The target was Cell death in tomato 1, from Pleosporales.

Target sequence: MYSTLFASFLVFSTAATAASIVQRQTNLSSWKVTGVAVFGPSGHPGSYPWPTITANVTDPNTIVLSTSYNGSQVVAPAGNLAVNCQAKWFSGTKPTDHIWPCDPTTDGYWYLEIVDTPGLSLSNFDLKFTRFVDVVDQGLEYKKTFVGTGHFDLKTNLDGQCDGSGACHWALKNGSSPVSIQQTEIA

Starting minibinder sequence: MLEKIEKLHKRFDKLEKKYFPDKGNPRKNIIKSKEELIERYKKRKKLVKLKEIVVEEIFDENDAEVRNFKKKFLQLQIKQLEEKIKELEE

A model of the two together, with the target as the first chain:
Amino acid sequence: MYSTLFASFLVFSTAATAASIVQRQTNLSSWKVTGVAVFGPSGHPGSYPWPTITANVTDPNTIVLSTSYNGSQVVAPAGNLAVNCQAKWFSGTKPTDHIWPCDPTTDGYWYLEIVDTPGLSLSNFDLKFTRFVDVVDQGLEYKKTFVGTGHFDLKTNLDGQCDGSGACHWALKNGSSPVSIQQTEIA
Amino acid sequence: MLEKIEKLHKRFDKLEKKYFPDKGNPRKNIIKSKEELIERYKKRKKLVKLKEIVVEEIFDENDAEVRNFKKKFLQLQIKQLEEKIKELEE
């Protein structure tokens, strides 16, 4: 037992190598997009001119940021929820190359981006989420960054209707929630 | 916008290295007393306040949404640090 514990403790003395391994957790569950709401303006003169895409995404994982030799961990708790992630832009302008921050949390924050893809429209788009984990423990800062992209369109996972004016509302289909996004650690 | 965010992160990394140069060495970061822990939190708070200044330097009124968001997050961190310091001093 003592040798095994001190072998585990000596794993800390390869902390640069062990920290690299811990930094890249490979057993993470995907992110879950539990809601998407799209508003498309009619385009008529004088109509409300602000297309929007609103999304809800959660990270179900406990994120391990550091492990000491005695097994103590610095973590970001499971179930982090990105709140108020809304892209909103003026009709006719390009919504790519813009970052919309979601509300910050005690352990970090999320960004939303609309990816510049061929055929980009309000009924066919990719959303890129970036999660910044930023935790202070005993005065030291521990950070990880993850990125993941999801695809949304009327053929696969969105439905909804347009009204008589041509204004459209789309949302995740009942059977398509949650949409899984595979995230990747990037820093 | 991405260029400004990258520049911001580089400036933050420089501040981190200046204020916490031993970050990668667990032996040098062992806390030996309550007073030492309080001093470390106070140093972290000072660094976060400097980050607020950097945000104001990099972002202007054309970037107000991102600037205000970054300030809001840093202010949340300052509040949490102040609460932790108060807790430790009692």
């Amino acid at each position: 037992m003592y040798s095994t514990l001190f072998a585990s403790f000596l794993v800390f003395s390869t902390a640069a190598t062990a920290a690299s391994i811990v930094q890249r957790q490979t057993n993470l569950s995907s992110w879950k997009v539990t809601g998407v709401a799209v508003f498309g303006p009619s385009g008529h003169p004088g109509s409300y001119p602000w297309p929007t895409i609103t999304a809800n995404v959660t990270d179900p994982n406990t994120i391990v940021l550091s492990t000491s030799y005695n097994g103590s961990q610095v973590v970001a708790p499971a179930g982090n929820l990105a709140v108020n992630c809304q892209a909103k832009w003026f009709s006719g302008t390009k919504p790519t190359d813009h970052i919309w921050p979601c509300d910050p949390t005690t352990d970090g924050y999320w960004y939303l981006e609309i990816v510049d893809t061929p055929g980009l429209s309000l009924s066919n788009f990719d959303l890129k989420f970036t999660r910044f984990v930023d935790v202070v423990d005993q005065g030291l800062e521990y950070k990880k960054t993850f990125v993941g992209t999801g695809h949304f369109d009327l053929k696969t996972n969105l439905d909804g209707q347009c009204d008589g004016s041509g204004a459209c509302h789309w949302a995740l289909k009942n059977g398509s929630s949650p949409v899984s996004i595979q995230q990747t650690e990037i820093a | 916008m991405l260029e400004k965010i990258e520049k911001l992160h580089k400036r933050f990394d420089k501040l981190e290295k200046k204020y916490f140069p031993d970050k990668g060495n667990p032996r040098k970061n062992i806390i030996k007393s309550k007073e030492e822990l309080i001093e470390r939190y106070k140093k972290r708070k000072k660094l976060v306040k400097l980050k607020e200044i950097v945000v104001e330097e990099i972002f202007d009124e054309n970037d107000a949404e991102v600037r205000n968001f970054k300030k809001k997050f840093l202010q949340l961190q300052i509040k949490q640090l102040e609460e932790k310091i108060k807790e430790l001093e009692e």

All structures described here, and every gain, loss or lack of change in binding, were computational estimates rather than measurements.

Round 1 introduced F20N and E65K into the starting binder, and the predicted effect on binding was unfavorable. Loop residue F20 had rested against target L140, whereas asparagine made no lasting contact. On helix 3, E65 had lain against target P101, while lysine only grazed Q86 and W100. Either loss of packing could have contributed, and the starting design remained the current lead.

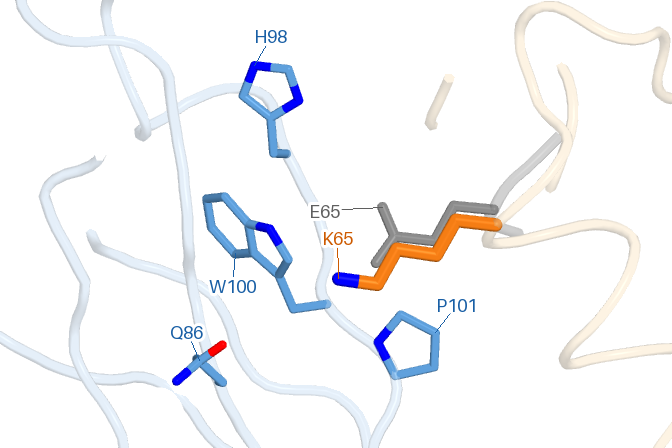
E65K near target Q86, H98, W100 and P101, with the old side chain in gray, the new one in orange and target residues in blue. Throughout, dashed lines are the polar contacts of just the one model drawn; some don't hold up in repeat predictions, and the text doesn't count them.

Round 2 set K51Y and F73E against the current lead, and the computed advantage went to the lead by a wide margin. Tyrosine at helix 2 position 51 gave up a salt bridge to target E141. On helix 3, F73 had covered target P104, G108, Y109 and D134, but glutamate touched only Y109. A carboxylate probably suited this largely nonpolar patch and its neighboring aspartate poorly, although the two mutations were not separated.

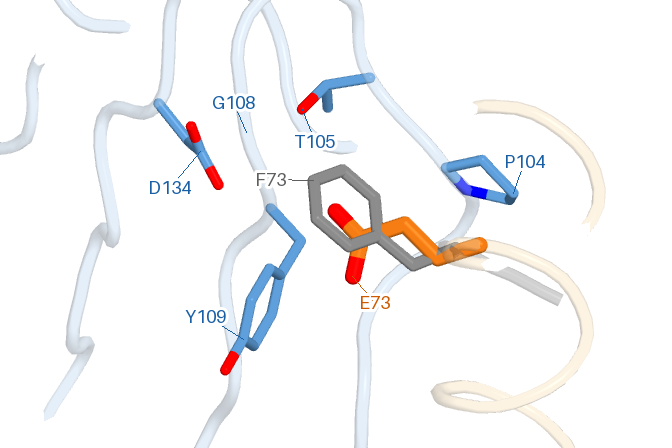
F73E beside target P104, T105, G108, Y109 and D134.

In round 3, K70Q with Q75G was a predicted gain for binding. On helix 3, Q70 kept the lysine's hydrogen bonds to target Y109 and Y111, and position 75 stayed off the interface. Elsewhere, binder L2 met target I99, and binder E65 formed a hydrogen bond with H98. A neutral amide may be cheaper to bury than a charge, but neither mutation could be credited alone. Both were carried forward in the current lead.

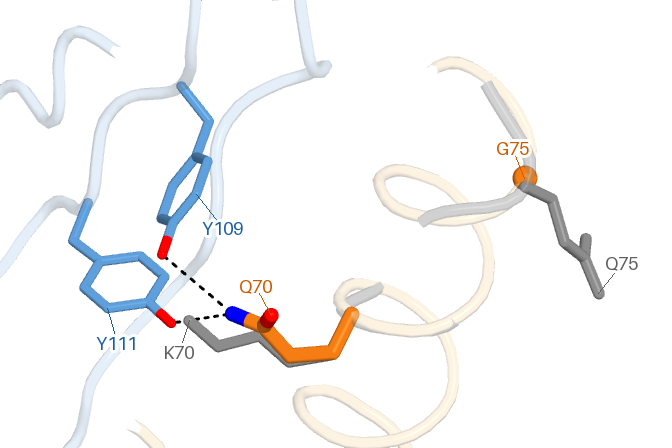
K70Q and Q75G, shown with target Y109 and Y111.

In round 4, K23R and F69E in the binder left predicted binding about as it was. Loop residue 23 lost its hydrogen bond to the backbone of target E141. On helix 3, F69 had spanned target P101, P104, Y109 and Y111; glutamate retained only P101 and approached the similarly charged D103. The binder also shifted on the target. These losses did not explain the neutral result, and the pair was set aside.

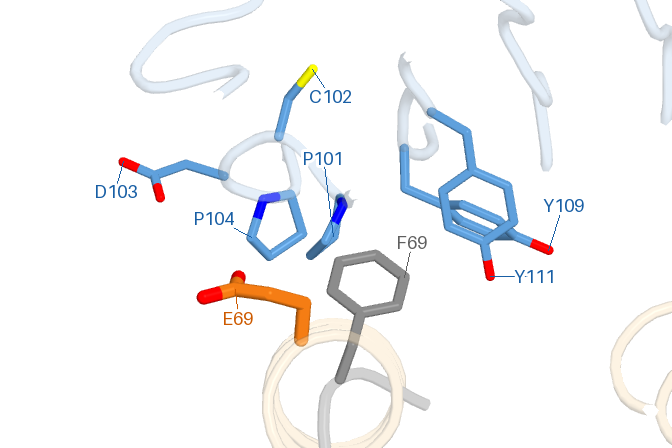
F69E among target P101, C102, D103, P104, Y109 and Y111.

With E65N and K72F, made in round 5, binding was expected to be essentially untouched. N65 lost the hydrogen bond to target H98 and merely brushed I99, W100 and P101. Further along helix 3, F72 leaned on target P104 as lysine had, so the ring apparently found nothing extra to cover. The lead was retained.

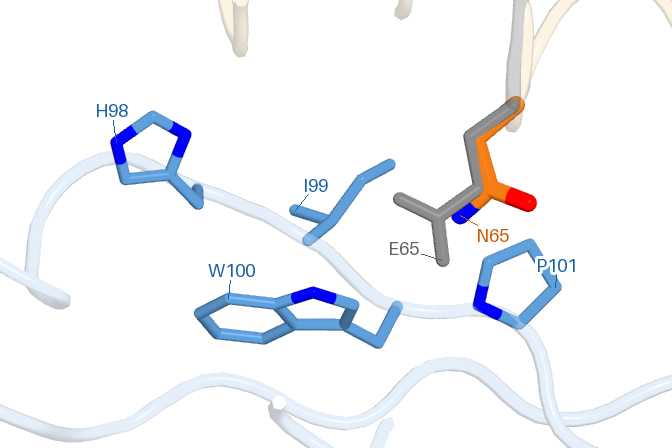
E65N next to target H98, I99, W100 and P101.

Round 6 examined Y19F, which did not move predicted binding appreciably. Neither residue at this helix 1 position made a persistent target contact, so the hydroxyl probably had no interface role. The mutation was not kept.

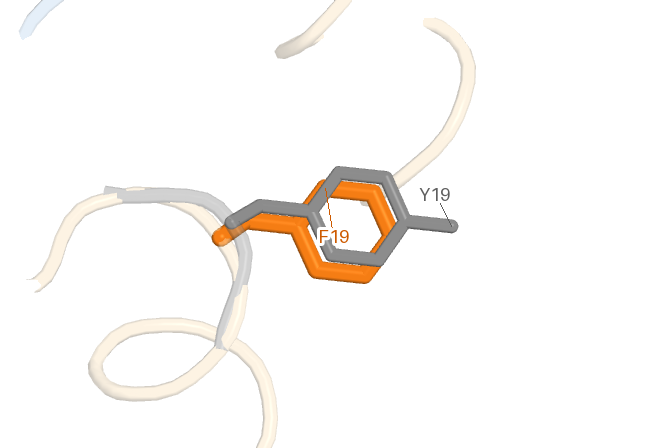
Y19F, with no target residue close enough to be drawn.

Round 7 introduced R40F and Q70F, with an unfavorable effect on computed binding. On helix 2, F40 still lay against target G139 and L140 but lost arginine's hydrogen bond to the Q138 backbone. F70 touched target Y109 but no longer hydrogen-bonded to it or to Y111. Nonpolar rings probably could not compensate for these polar interactions, and the pair was rejected.

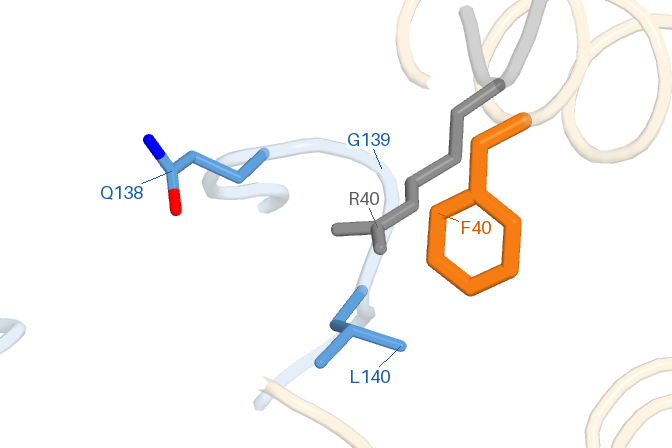
R40F against target Q138, G139 and L140.

Round 8 compared I5S and R44F with the current lead, and the prediction strongly favored the lead. On helix 1, I5 had contacted target Y111. On helix 2, R44 had hydrogen-bonded to the target G139 backbone and formed a salt bridge with E141. The variant docked differently, with S5 at target D103 and F44 against S47, Y48, P49 and W50. Removing a hydrophobic contact and a charged anchor together may have undermined the original arrangement.

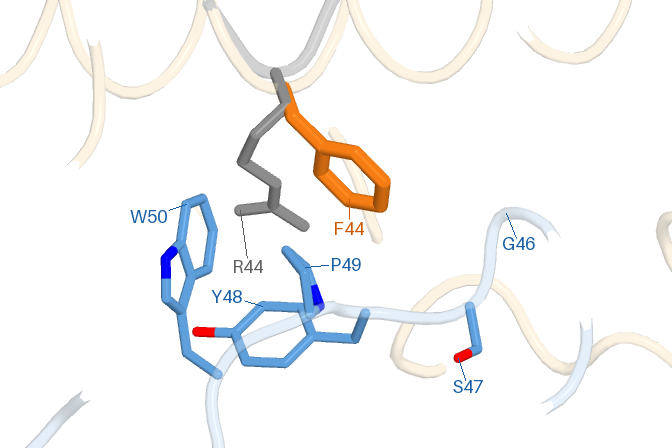
R44F near target G46, S47, Y48, P49 and W50, with the old binder overlaid on the new pose.

In round 9, Q80A was neutral for predicted binding. Shortening this helix 3 side chain removed its contact with target T106, which therefore seemed dispensable. The lead kept Q80.

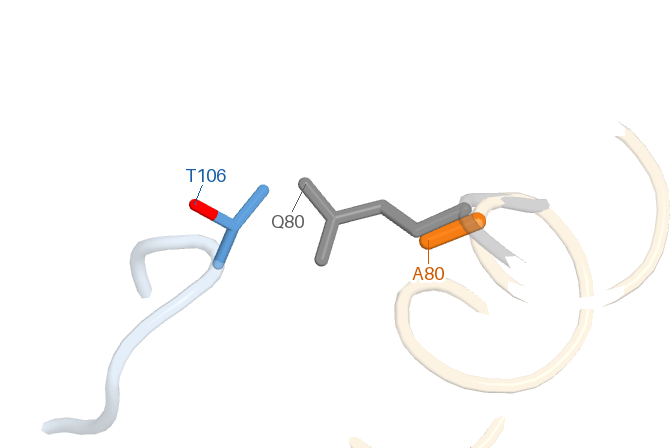
Q80A beside target T106.

In round 10, R44K and L81I in the binder left modelled binding much the same. K44 lost the hydrogen bond to the target G139 backbone but lay along G139 and L140 and kept the E141 salt bridge, suggesting that another long cation could serve here. On helix 3, I81 gave up only a marginal contact with target V136. Neither mutation was adopted.

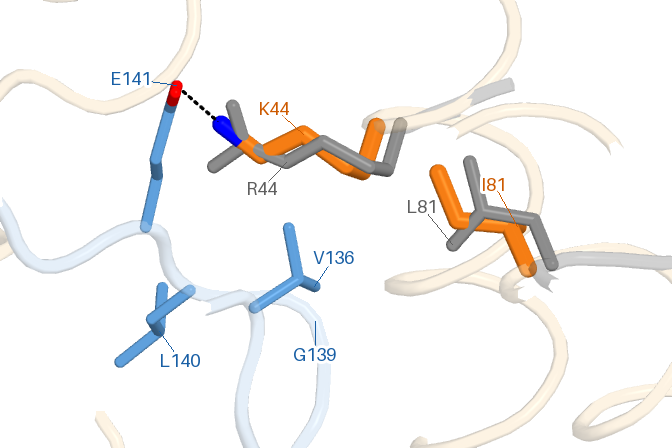
R44K and L81I, shown with target V136, G139, L140 and E141.

Given E65H and L81R in round 11, binding was expected to stay roughly unchanged. H65 hydrogen-bonded to the backbone of target I99 instead of to H98, and R81 reached V136. Binder Y41 gained contacts, while binder L2 and F73 lost some. These exchanges may have balanced out, and the lead stood.

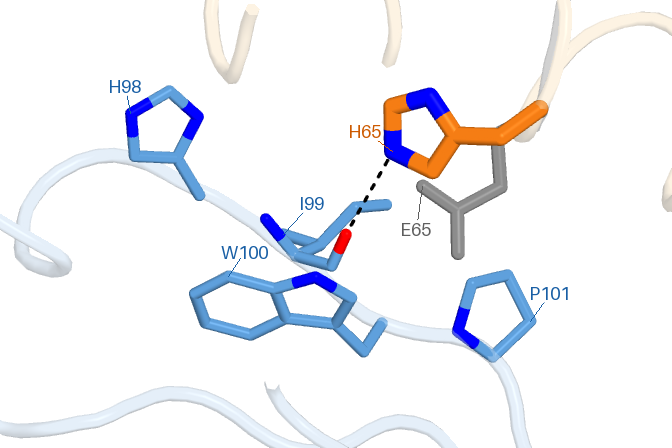
E65H next to target H98, I99, W100 and P101.

Round 12 examined F69M, which improved predicted binding. Methionine contacted the same target residues as phenylalanine: P101, P104, Y109 and Y111. Binder M1, R44 and V66 gained contacts with target I99, V136 and P101, respectively, while binder Y41 lost its hydrogen bond to the Q138 backbone. The flexible nonpolar chain may have fitted between the prolines and tyrosines better than a rigid ring. M69 joined Q70 and G75 in the current lead.

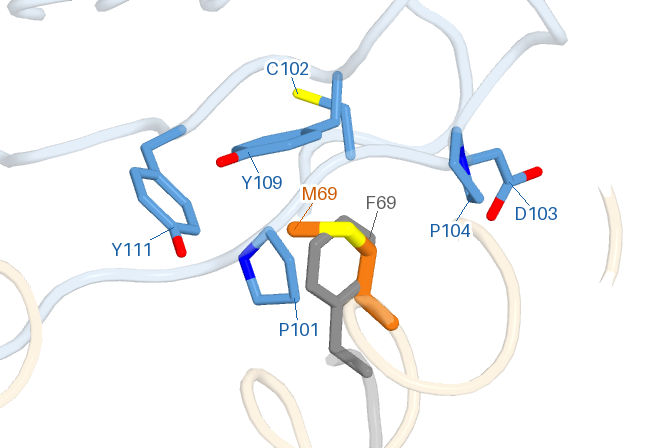
F69M among target P101, C102, D103, P104, Y109 and Y111.

Round 13 introduced E65A and V66A, and the computed effect on binding was neutral. Both helix 3 residues had touched target P101, and V66 had also met Y111. The binder adopted another pose, in which the alanines only skimmed target Q161 and, for A66, H169. The tie therefore said little about their value at the original site, and they were not kept.

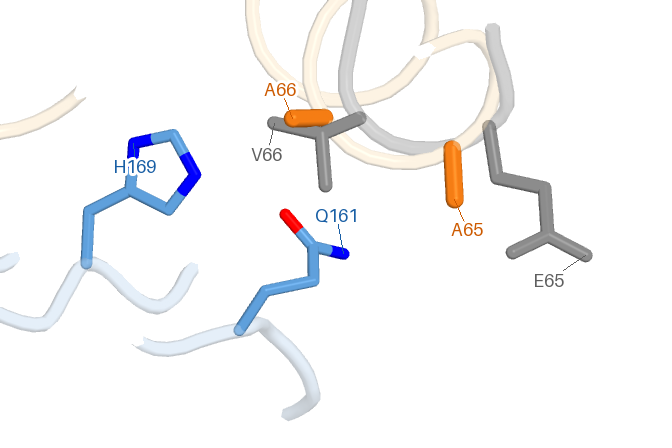
V66A and E65A near target Q161 and H169, with the old binder overlaid on the new pose.

Round 14 set K23Q and L76Y against the current lead, and the predictions were about tied. Q23 preserved the hydrogen bond to the target E141 backbone and added contact with L140. On helix 3, Y76 extended leucine's coverage of target P104 and T105 to T106. The extra surface brought no evident benefit, so the lead was unchanged.

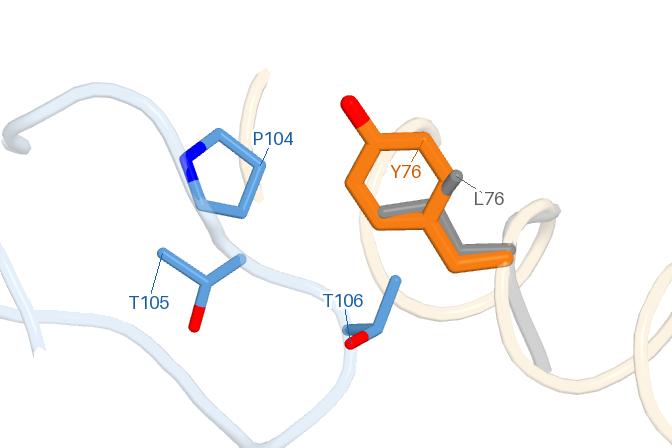
L76Y beside target P104, T105 and T106, with the old binder overlaid on the new pose.

In round 15, K23Q with V66P was predicted to be binding-neutral. Q23 again engaged target L140 and the E141 backbone, while P66 largely withdrew from target P101 and Y111. Either these changes offset each other or both mattered little. The pair was not carried forward.

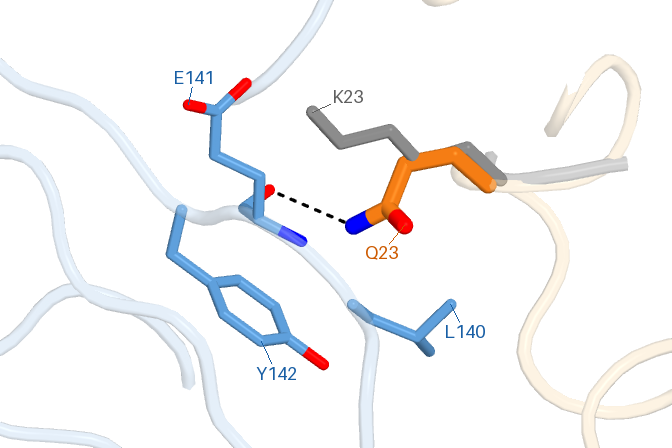
K23Q against target L140, E141 and Y142, with the old binder overlaid on the new pose.

In round 16, D13N and E65D in the binder left computed binding nearly unaltered. Neutralizing helix 1 residue 13 removed a salt bridge to target K143, while the shorter D65 still reached P101. The salt bridge apparently contributed little, and the lead was retained.

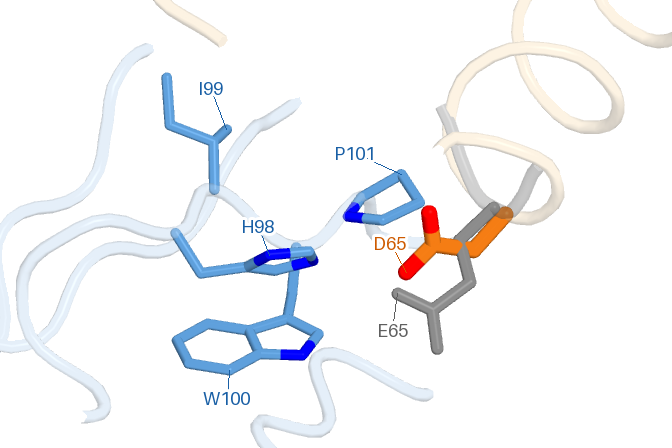
E65D next to target H98, I99, W100 and P101.

With I5L and D13N, made in round 17, binding was expected to be largely unaffected. L5 stayed against target Y111 but lost isoleucine's contact with I99, and N13 again gave up the salt bridge to target K143. Either aliphatic residue seemed adequate at position 5, and neither mutation was kept.

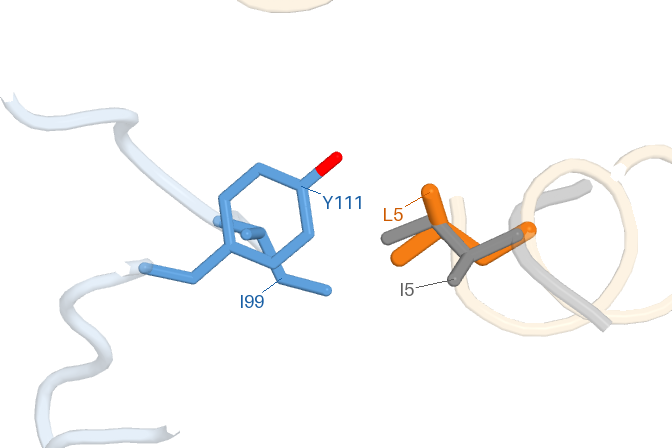
I5L beside target I99 and Y111.

Round 18 examined K72H, which did not noticeably move predicted binding. Histidine rested on target P104, as lysine and phenylalanine had, suggesting that this contact depended little on side-chain chemistry. The lead stayed in place.

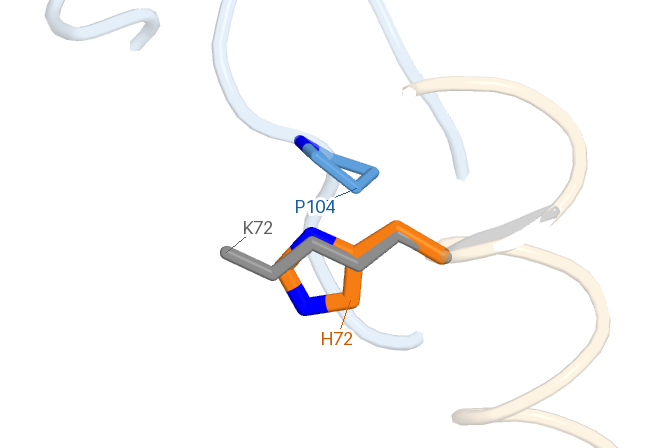
K72H against target P104.

The best design overall was the round 12 lead, carrying F69M, K70Q and Q75G. Its predicted binding was far better than that of the starting design, and its interface was modelled with confidence.

Final sequence: MLEKIEKLHKRFDKLEKKYFPDKGNPRKNIIKSKEELIERYKKRKKLVKLKEIVVEEIFDENDAEVRNMQKKFLGLQIKQLEEKIKELEE

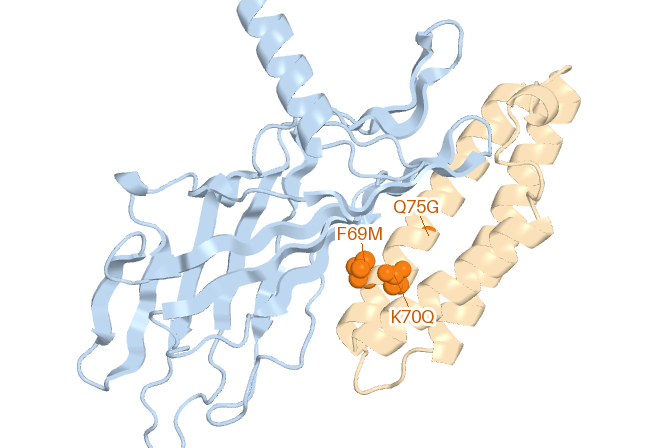
The whole final complex, with the target in pale blue, the binder in pale orange and side chains that differ from the start as orange spheres.

The predictions favored a binder covering two neighboring target regions. At the first, formed by target P101, P104, Y109 and Y111, they favored methionine at binder position 69, phenylalanine at 73 and a hydrogen-bonding residue at 70, with glutamine preferred in combination with G75. An aliphatic residue at binder position 5 completed the cover of target Y111. At the second, target Q138 through E141, they favored long cationic side chains on helix 2: R40 for the backbone, arginine or lysine at 44, and K51 opposite the E141 carboxylate. Binder positions 13, 19, 72, 76 and 80 tolerated the substitutions tried, as did 65 in most combinations.

The predictions disfavored aromatic replacements at binder positions 40, 44, 51 and 70, polar or charged replacements of I5, F20 and F73, and lysine at 65. Each was seen only alongside a second mutation, so these cautions applied most firmly to the pairs tested.